# Side-chain swaps in a minibinder against a legume phosphotransfer protein

The site on this histidine-containing phosphotransfer protein from Fabaceae poses a problem of mixed chemistry. Its helices present aromatic and aliphatic side chains among polar and charged ones, so a binder must cover the former without leaving the latter buried and unpaired.

Target sequence: MDVIQLQRKMQEHQTALIREGFLDDQFKQLQKLQDESSPDFVIEVVTMYFDDSENLLKGMARTLEQAPVDFKQVDAYVHQYKGSSASVGAARVKSVCIAFRNFCEAQNLEG

Starting minibinder, 66 residues: RRTRRRLLRIRRLRRGGGDDSAPVIVAVDAAFVPDDYDDQFEKKMRKYLELKNEERKKKKKDGKKQ

Computed backbone of the complex, before any changes:
């Protein structure tokens, strides 16, 4: 597959991700930061995002398995996940994080 | 439907809390973005990254021949 065909397929994937609500326009801002001096910038940032997200999700899962659940610690993980999601334009994940922080907040008031 | 099995594992947390556990089940569903959301996003995004990596390699190879 040549470079032009690869670029067209990448644009199709990006357009679909935005249409389906997985990405927002912040992803386009991330792309604008890539230049000739950092030709792998988007690859590197998104790869870090998924690696960091895996660690955050593991921490959340471990904390949620405790009895009782430390919802302040869960909220701290969700806050970090929300921030990293916003940075790469992961709009759907960001929205779920916002909702989950509201739940954690309600549980902390119960205490 | 496959994501429903994850919900069943999470219900074990509720038994420790009795009837007060109902809100926990709802929150855990929200916190664990349904596997369909995360799984589809990551798969599609990694496909995008594969194409971008191929583009980079192809550009480097074509530029070397120039």
């Amino acid at each position: 597959m040549d470079v032009i065909q690869l670029q067209r397929k990448m644009q199709e994937h990006q357009t679909a991700l935005i249409r389906e609500g997985f990405l927002d326009d912040q992803f386009k801002q991330l792309q604008k930061l890539q230049d000739e001096s950092s030709p792998d910038f988007v690859i590197e940032v998104v790869t870090m995002y998924f690696d960091d997200s895996e660690n955050l999700l593991k921490g959340m899962a471990r904390t949620l398995e405790q009895a009782p659940v430390d919802f302040k610690q869960v909220d701290a993980y969700v806050h970090q996940y929300k921030g990293s999601s916003a940075s790469v334009g992961a709009a759907r994940v960001k929205s779920v994080c916002i909702a989950f922080r509201n739940f954690c907040e309600a549980q902390n008031l119960e205490g | 439907r496959r994501t429903r099995r994850r919900l069943l594992r999470i219900r074990r947390l509720r038994r420790g809390g009795g009837d007060d556990s109902a809100p926990v089940i709802v929150a855990v569903d929200a916190a664990f973005v349904p596997d369909d959301y995360d799984d589809q996003f990551e798969k599609k995004m990694r496909k995008y990254l594969e194409l971008k990596n191929e583009e980079r390699k192809k550009k480097k190879k074509d530029g070397k021949k120039q």

All structures and outcomes here come from computation, and none has been measured. Each candidate is made from the incumbent, the best design so far, and compared with it.

## Tyr48Met

The sequence containing Tyr48Met is predicted to bind the target more loosely and is not kept. Binder Tyr48 rests against target Met10 and Phe27 and hydrogen-bonds to Gln31. The candidate cannot be placed reliably, so its contacts are unknown, but flexible methionine may be a poor substitute for a flat ring.

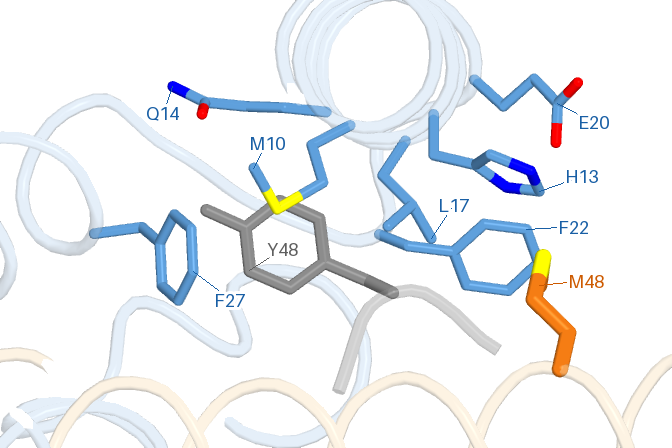
Tyr48Met laid onto the earlier pose, with the old side chain gray, the new one orange and target residues, including Met10 and Phe27, blue. These views use one predicted model apiece and draw its polar contacts as dashes; the discussion ignores those that don't recur across predictions.

## Asp38Ala

The computed verdict on Asp38Ala is improved binding, and this candidate becomes the incumbent. Binder Asp38 has no steady partner, whereas alanine grazes target Leu57, Tyr81 and Val93. The pose shifts, bringing binder Val24 against target Val69 and binder Lys44 against target Phe22. The benefit probably comes from removing a carboxylate beside a nonpolar surface.

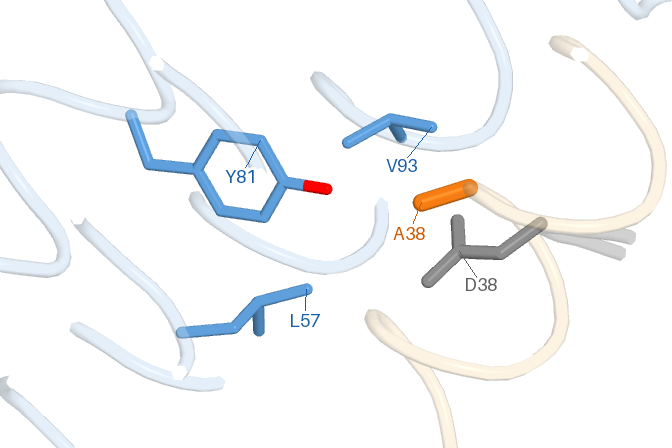
Asp38Ala with target Leu57, Tyr81 and Val93.

## Pro34Leu and Leu51Met

With Pro34Leu and Leu51Met, the modelled interaction gains greatly in strength, and both swaps are carried forward. Binder Pro34 touches target Val96, while leucine also reaches Leu57, Met60, Tyr81, Cys97 and Phe100. Binder Met51 keeps its predecessor's contacts with target Lys9, Met10 and His13 and adds Leu6.

Elsewhere, the binder gains hydrogen bonds to target His13 and the Met1 backbone, although its Glu55 loses some packing. Leucine plausibly fills a hydrophobic patch and suits a helix better than proline, but neither swap is tested alone.

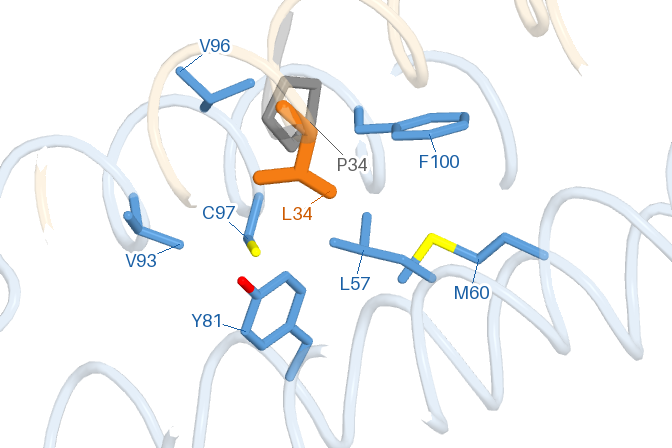
Pro34Leu with target Leu57, Met60, Tyr81, Val96, Cys97 and Phe100.

## Ala30Leu

The predicted effect of Ala30Leu on binding is strongly detrimental. Binder Ala30 lies against target Phe100, but leucine meets Phe50 in a different pose. Leucine seems poorly accommodated in the original arrangement, though the contacts do not show why.

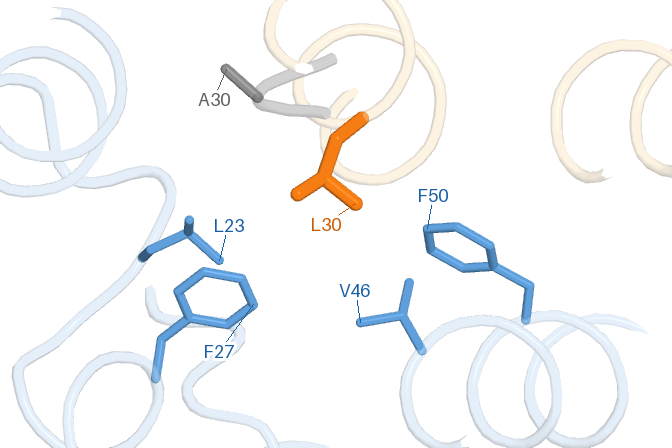
Ala30Leu near target Phe27, Val46 and Phe50, with the old binder laid onto the new pose.

## Glu55Asn

Glu55Asn is predicted to be sharply affinity-lowering. Binder Glu55 hydrogen-bonds to target Gln7 and touches Met10, whereas asparagine holds no lasting contact. The salt bridge between binder Arg9 and target Glu65 also disappears. The shorter side chain may be unable to reach Gln7.

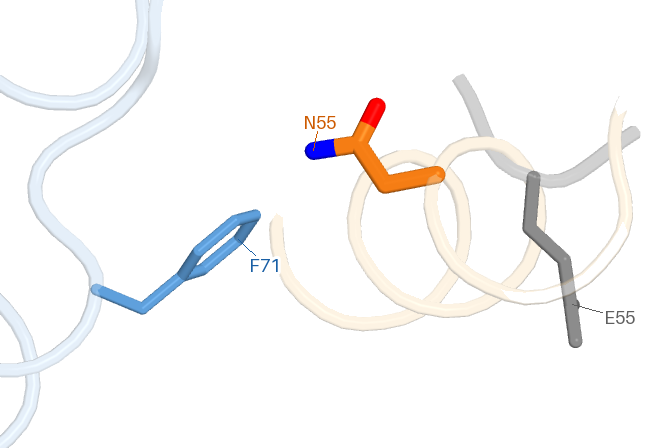
Glu55Asn near target Phe71, with the old binder laid onto the new pose.

## Ala30Leu and Lys44Arg

Against this target, Ala30Leu with Lys44Arg is computed to be highly unfavorable. In the incumbent, binder Lys44 lies along target Leu17 and Phe22, forms a salt bridge with Glu20 and makes a backbone hydrogen bond to His13. The candidate binds in another pose, with its arginine beside target Met60, Ala61 and Leu64. Binder residue 30 leaves target Phe100 for Leu17 and Phe50. Ala30Leu is already damaging alone, so this pair says little about arginine.

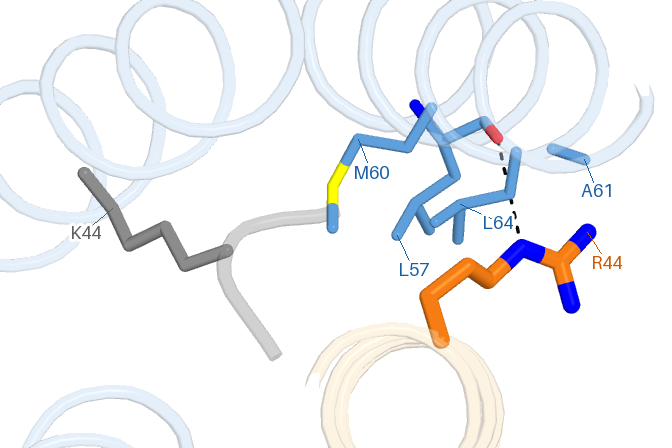
Lys44Arg near target Leu57, Met60, Ala61 and Leu64, with the old binder laid onto the new pose.

## Glu55Asn and Asp62Met

The sequence containing Glu55Asn and Asp62Met is expected to bind far more loosely. In the incumbent, binder Glu55 engages target Gln7 and Met10, and binder Asp62 has no regular partner. No dependable pose emerges for the candidate, but methionine evidently fails to rescue the asparagine swap.

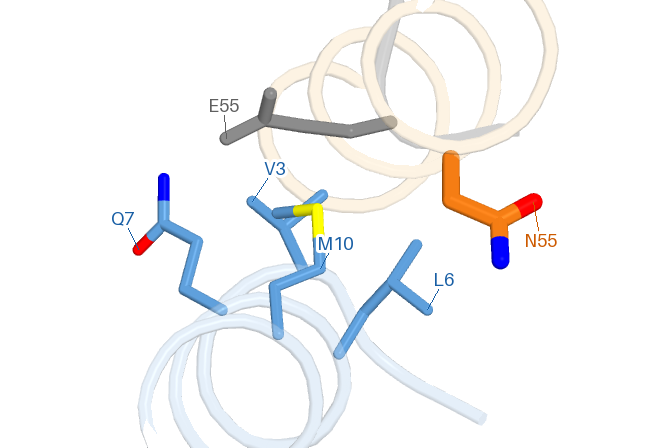
Glu55Asn laid onto the earlier pose, beside target Val3, Leu6, Gln7 and Met10.

## Pro23Ile and Tyr48Phe

With Pro23Ile and Tyr48Phe, the modelled interaction keeps roughly the strength of the incumbent, which stays in place. Binder Ile23 retains target Phe71 and adds Phe103 and Gln107. Binder Phe48 keeps target Met10, His13 and Phe27 but gives up the hydrogen bond to Gln31, and binder Arg14 loses its bond to the target Leu64 backbone. The ring at 48 appears to matter more than its hydroxyl, although gains at 23 could mask a cost.

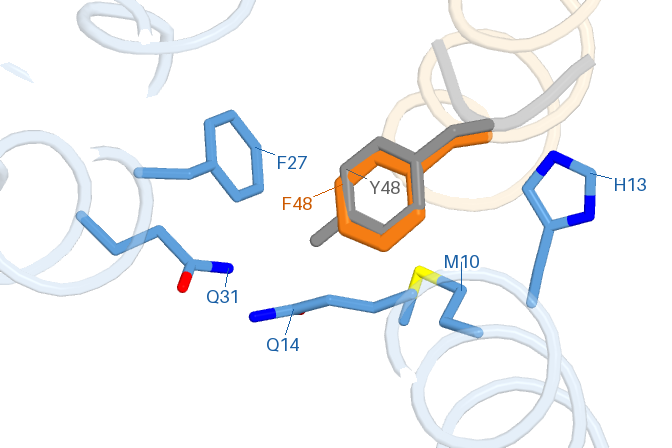
Tyr48Phe with target Met10, His13, Phe27 and Gln31.

## Lys44Arg

The computed effect of Lys44Arg alone is severely detrimental. Lysine's contacts with target His13, Leu17, Glu20 and Phe22 give way to a different pose, where arginine touches Met60 and Leu64 and hydrogen-bonds to the Leu57 backbone. Charge is conserved, so the broader guanidinium group may fit poorly where lysine sits.

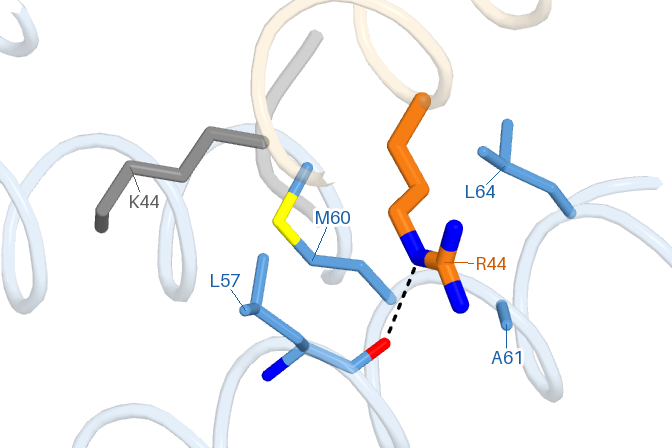
Lys44Arg near target Leu57, Met60 and Leu64, with the old binder laid onto the new pose.

## Tyr48Gln

Tyr48Gln is predicted to be strongly affinity-lowering. Glutamine only brushes target Met10, His13 and Gln14, losing tyrosine's contacts with Phe27 and Gln31. Together with the methionine and phenylalanine candidates, this suggests that the position needs an aromatic surface.

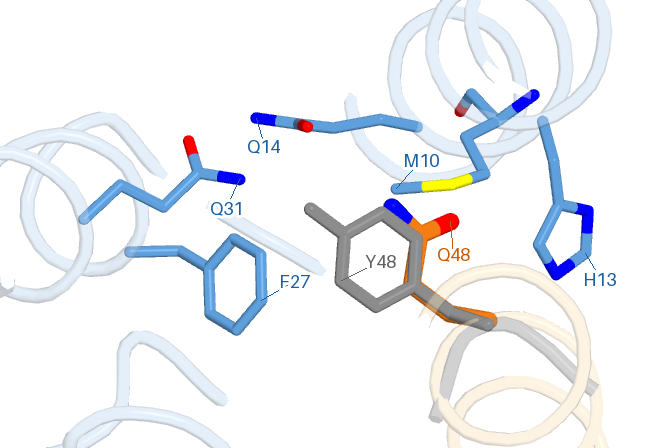
Tyr48Gln with target Met10, His13, Gln14, Phe27 and Gln31.

## Ala30Phe and Lys47Glu

Ala30Phe with Lys47Glu has essentially no effect on predicted binding, and neither swap is kept. Binder Phe30 retains target Phe100 and adds Ala99 and Phe103, while binder residue 47 touches target His13 with either charge. Binder Arg6 comes near the like-charged target Arg62, so gains and costs may cancel. Since phenylalanine fits, bulk alone cannot explain the leucine result at 30.

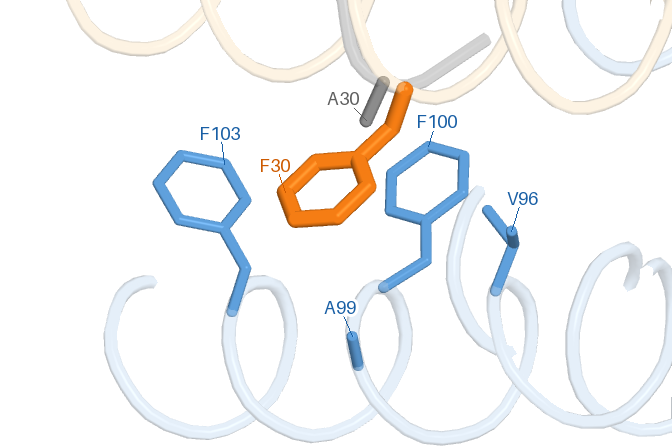
Ala30Phe with target Val96, Ala99, Phe100 and Phe103.

## Arg46Gln

The sequence containing Arg46Gln is predicted to bind much more loosely. Binder Arg46 lies against target Phe50, whereas glutamine finds no stable partner and the binder adopts another pose. A long cationic side chain can pair well with an aromatic face, which may be what is lost.

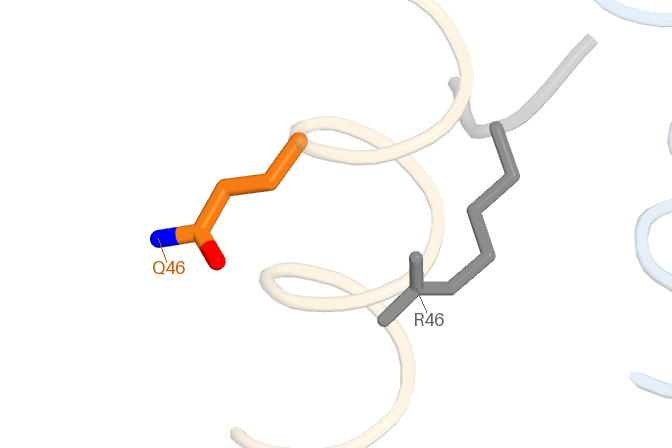
Arg46Gln with the old binder laid onto the new pose and no target residue close enough to draw.

## Ala31Arg and Tyr48Arg

The computed verdict on Ala31Arg with Tyr48Arg is greatly worsened binding. Binder Ala31 normally touches target Phe100, and binder Tyr48 covers target Met10, His13 and Phe27. The candidate's placement is too uncertain to assign contacts. Either arginine could be costly against these largely nonpolar surfaces.

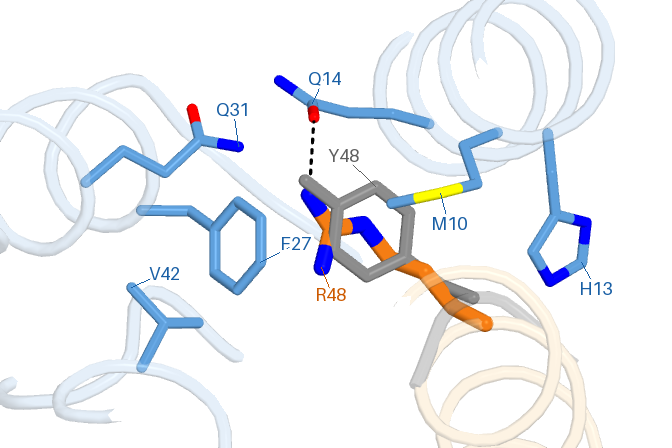
Tyr48Arg with target Met10, His13, Phe27 and Gln31.

## Ala30Ser and Glu54Val

With Ala30Ser and Glu54Val, the modelled interaction loses much strength against the incumbent. In a changed pose, binder residue 30 leaves target Phe100 and skims Val46 and Phe50, while binder residue 54 loses target Leu6. Both new residues favor helices less than those they replace, but their effects cannot be separated.

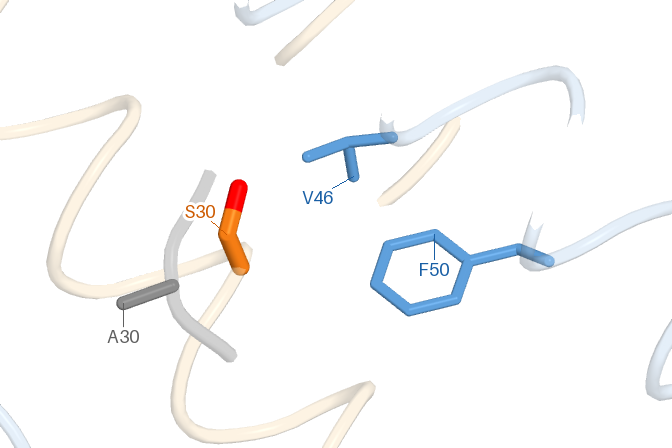
Ala30Ser near target Val46 and Phe50, with the old binder laid onto the new pose.

## Arg6His

The predicted effect of Arg6His is about neutral, so the incumbent stands. In the binder's first helix, histidine keeps arginine's packing against target Ala61 and Glu65, and a hydrogen bond replaces the salt bridge to Glu65. A full positive charge seems dispensable here.

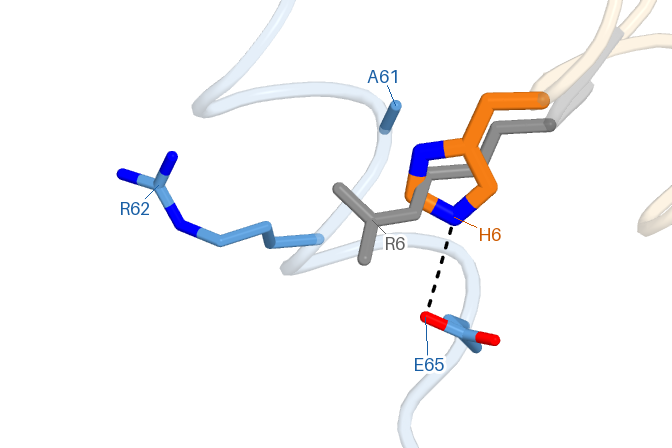
Arg6His with target Ala61, Arg62 and Glu65.

## Glu55Asp

Glu55Asp is computed to be strongly affinity-lowering. Aspartate loses target Gln7 and Met10 and makes only glancing contact with Phe71, in another part of the site. It keeps the charge but, like asparagine, is shorter than glutamate, which points to reach as a requirement.

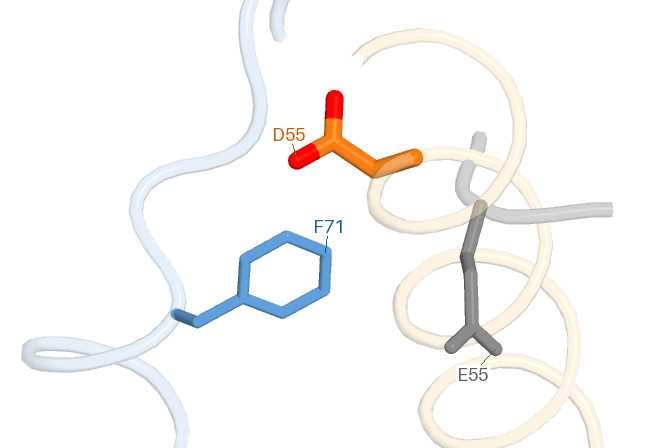
Glu55Asp near target Phe71, with the old binder laid onto the new pose.

## Ala27Glu and Lys58Glu

Against this target, Ala27Glu with Lys58Glu is predicted to be highly unfavorable. Binder residue 27 keeps target Phe71 but exchanges Phe100 for Phe103. Binder Lys58 hydrogen-bonds to the target Met1 backbone and rests against Val3, whereas glutamate merely grazes Met1, Val3 and Leu6. The pose shifts, and binder Thr3 and Arg6 lose packing. A carboxylate among aromatic rings, the missing hydrogen bond or both may be responsible.

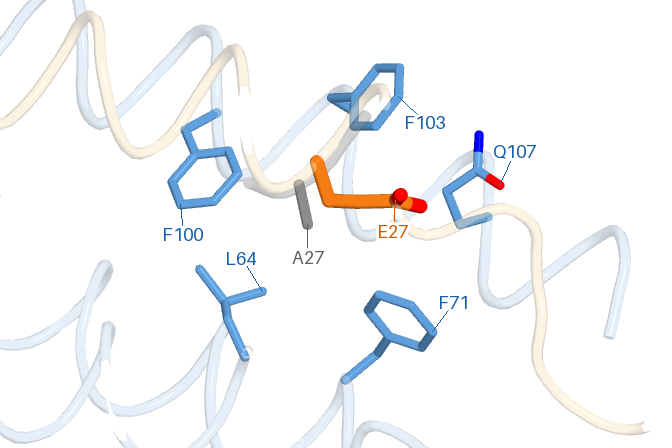
Ala27Glu with target Phe71, Phe100 and Phe103.

## The design with Pro34Leu, Asp38Ala and Leu51Met

The best design overall carries Pro34Leu, Asp38Ala and Leu51Met. Its interface is modelled with confidence, and its predicted binding is far better than that of the starting design.

Final sequence: RRTRRRLLRIRRLRRGGGDDSAPVIVAVDAAFVLDDYADQFEKKMRKYLEMKNEERKKKKKDGKKQ

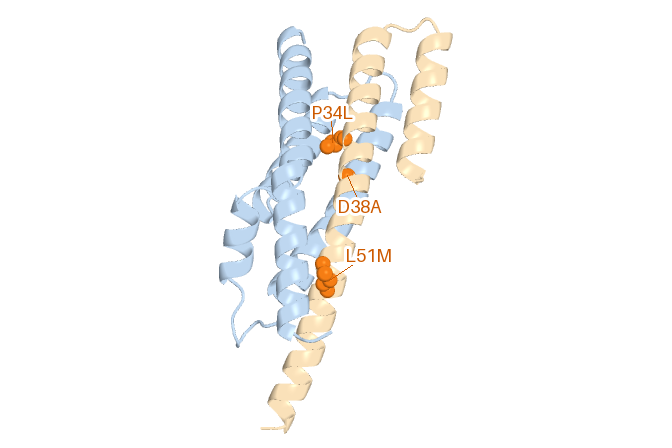
The final complex, with the target pale blue, the binder pale orange and the Pro34Leu, Asp38Ala and Leu51Met side chains as orange spheres.

## What this target wants from a binder

The predictions favor a long helix with a largely nonpolar binding face. Binder Phe41, Met45 and Leu49, which are never varied, cover the region around target Phe50. Small, uncharged alanine is preferred to aspartate at binder position 38. Leucine at 34 and methionine at 51 are favored as a pair, facing the patches around target Tyr81 and Met10, respectively.

The models also favor an aromatic ring at binder position 48 against target Met10 and Phe27, and specific long, charged side chains nearby: lysine at 44 for target Glu20, arginine at 46 for target Phe50 and glutamate at 55 for target Gln7. Binder position 6 accepts histidine, and 23 and 47 tolerate the paired swaps tried. Position 30 accommodates alanine or, alongside Lys47Glu, phenylalanine.

The predictions argue against removing the ring at 48, shortening 55, or placing leucine at 30, arginine at 44 or glutamine at 46. Charged residues at 27 and 31 are suspect, though tested only in pairs. Even a swap that preserves charge can carry a large predicted cost at this site.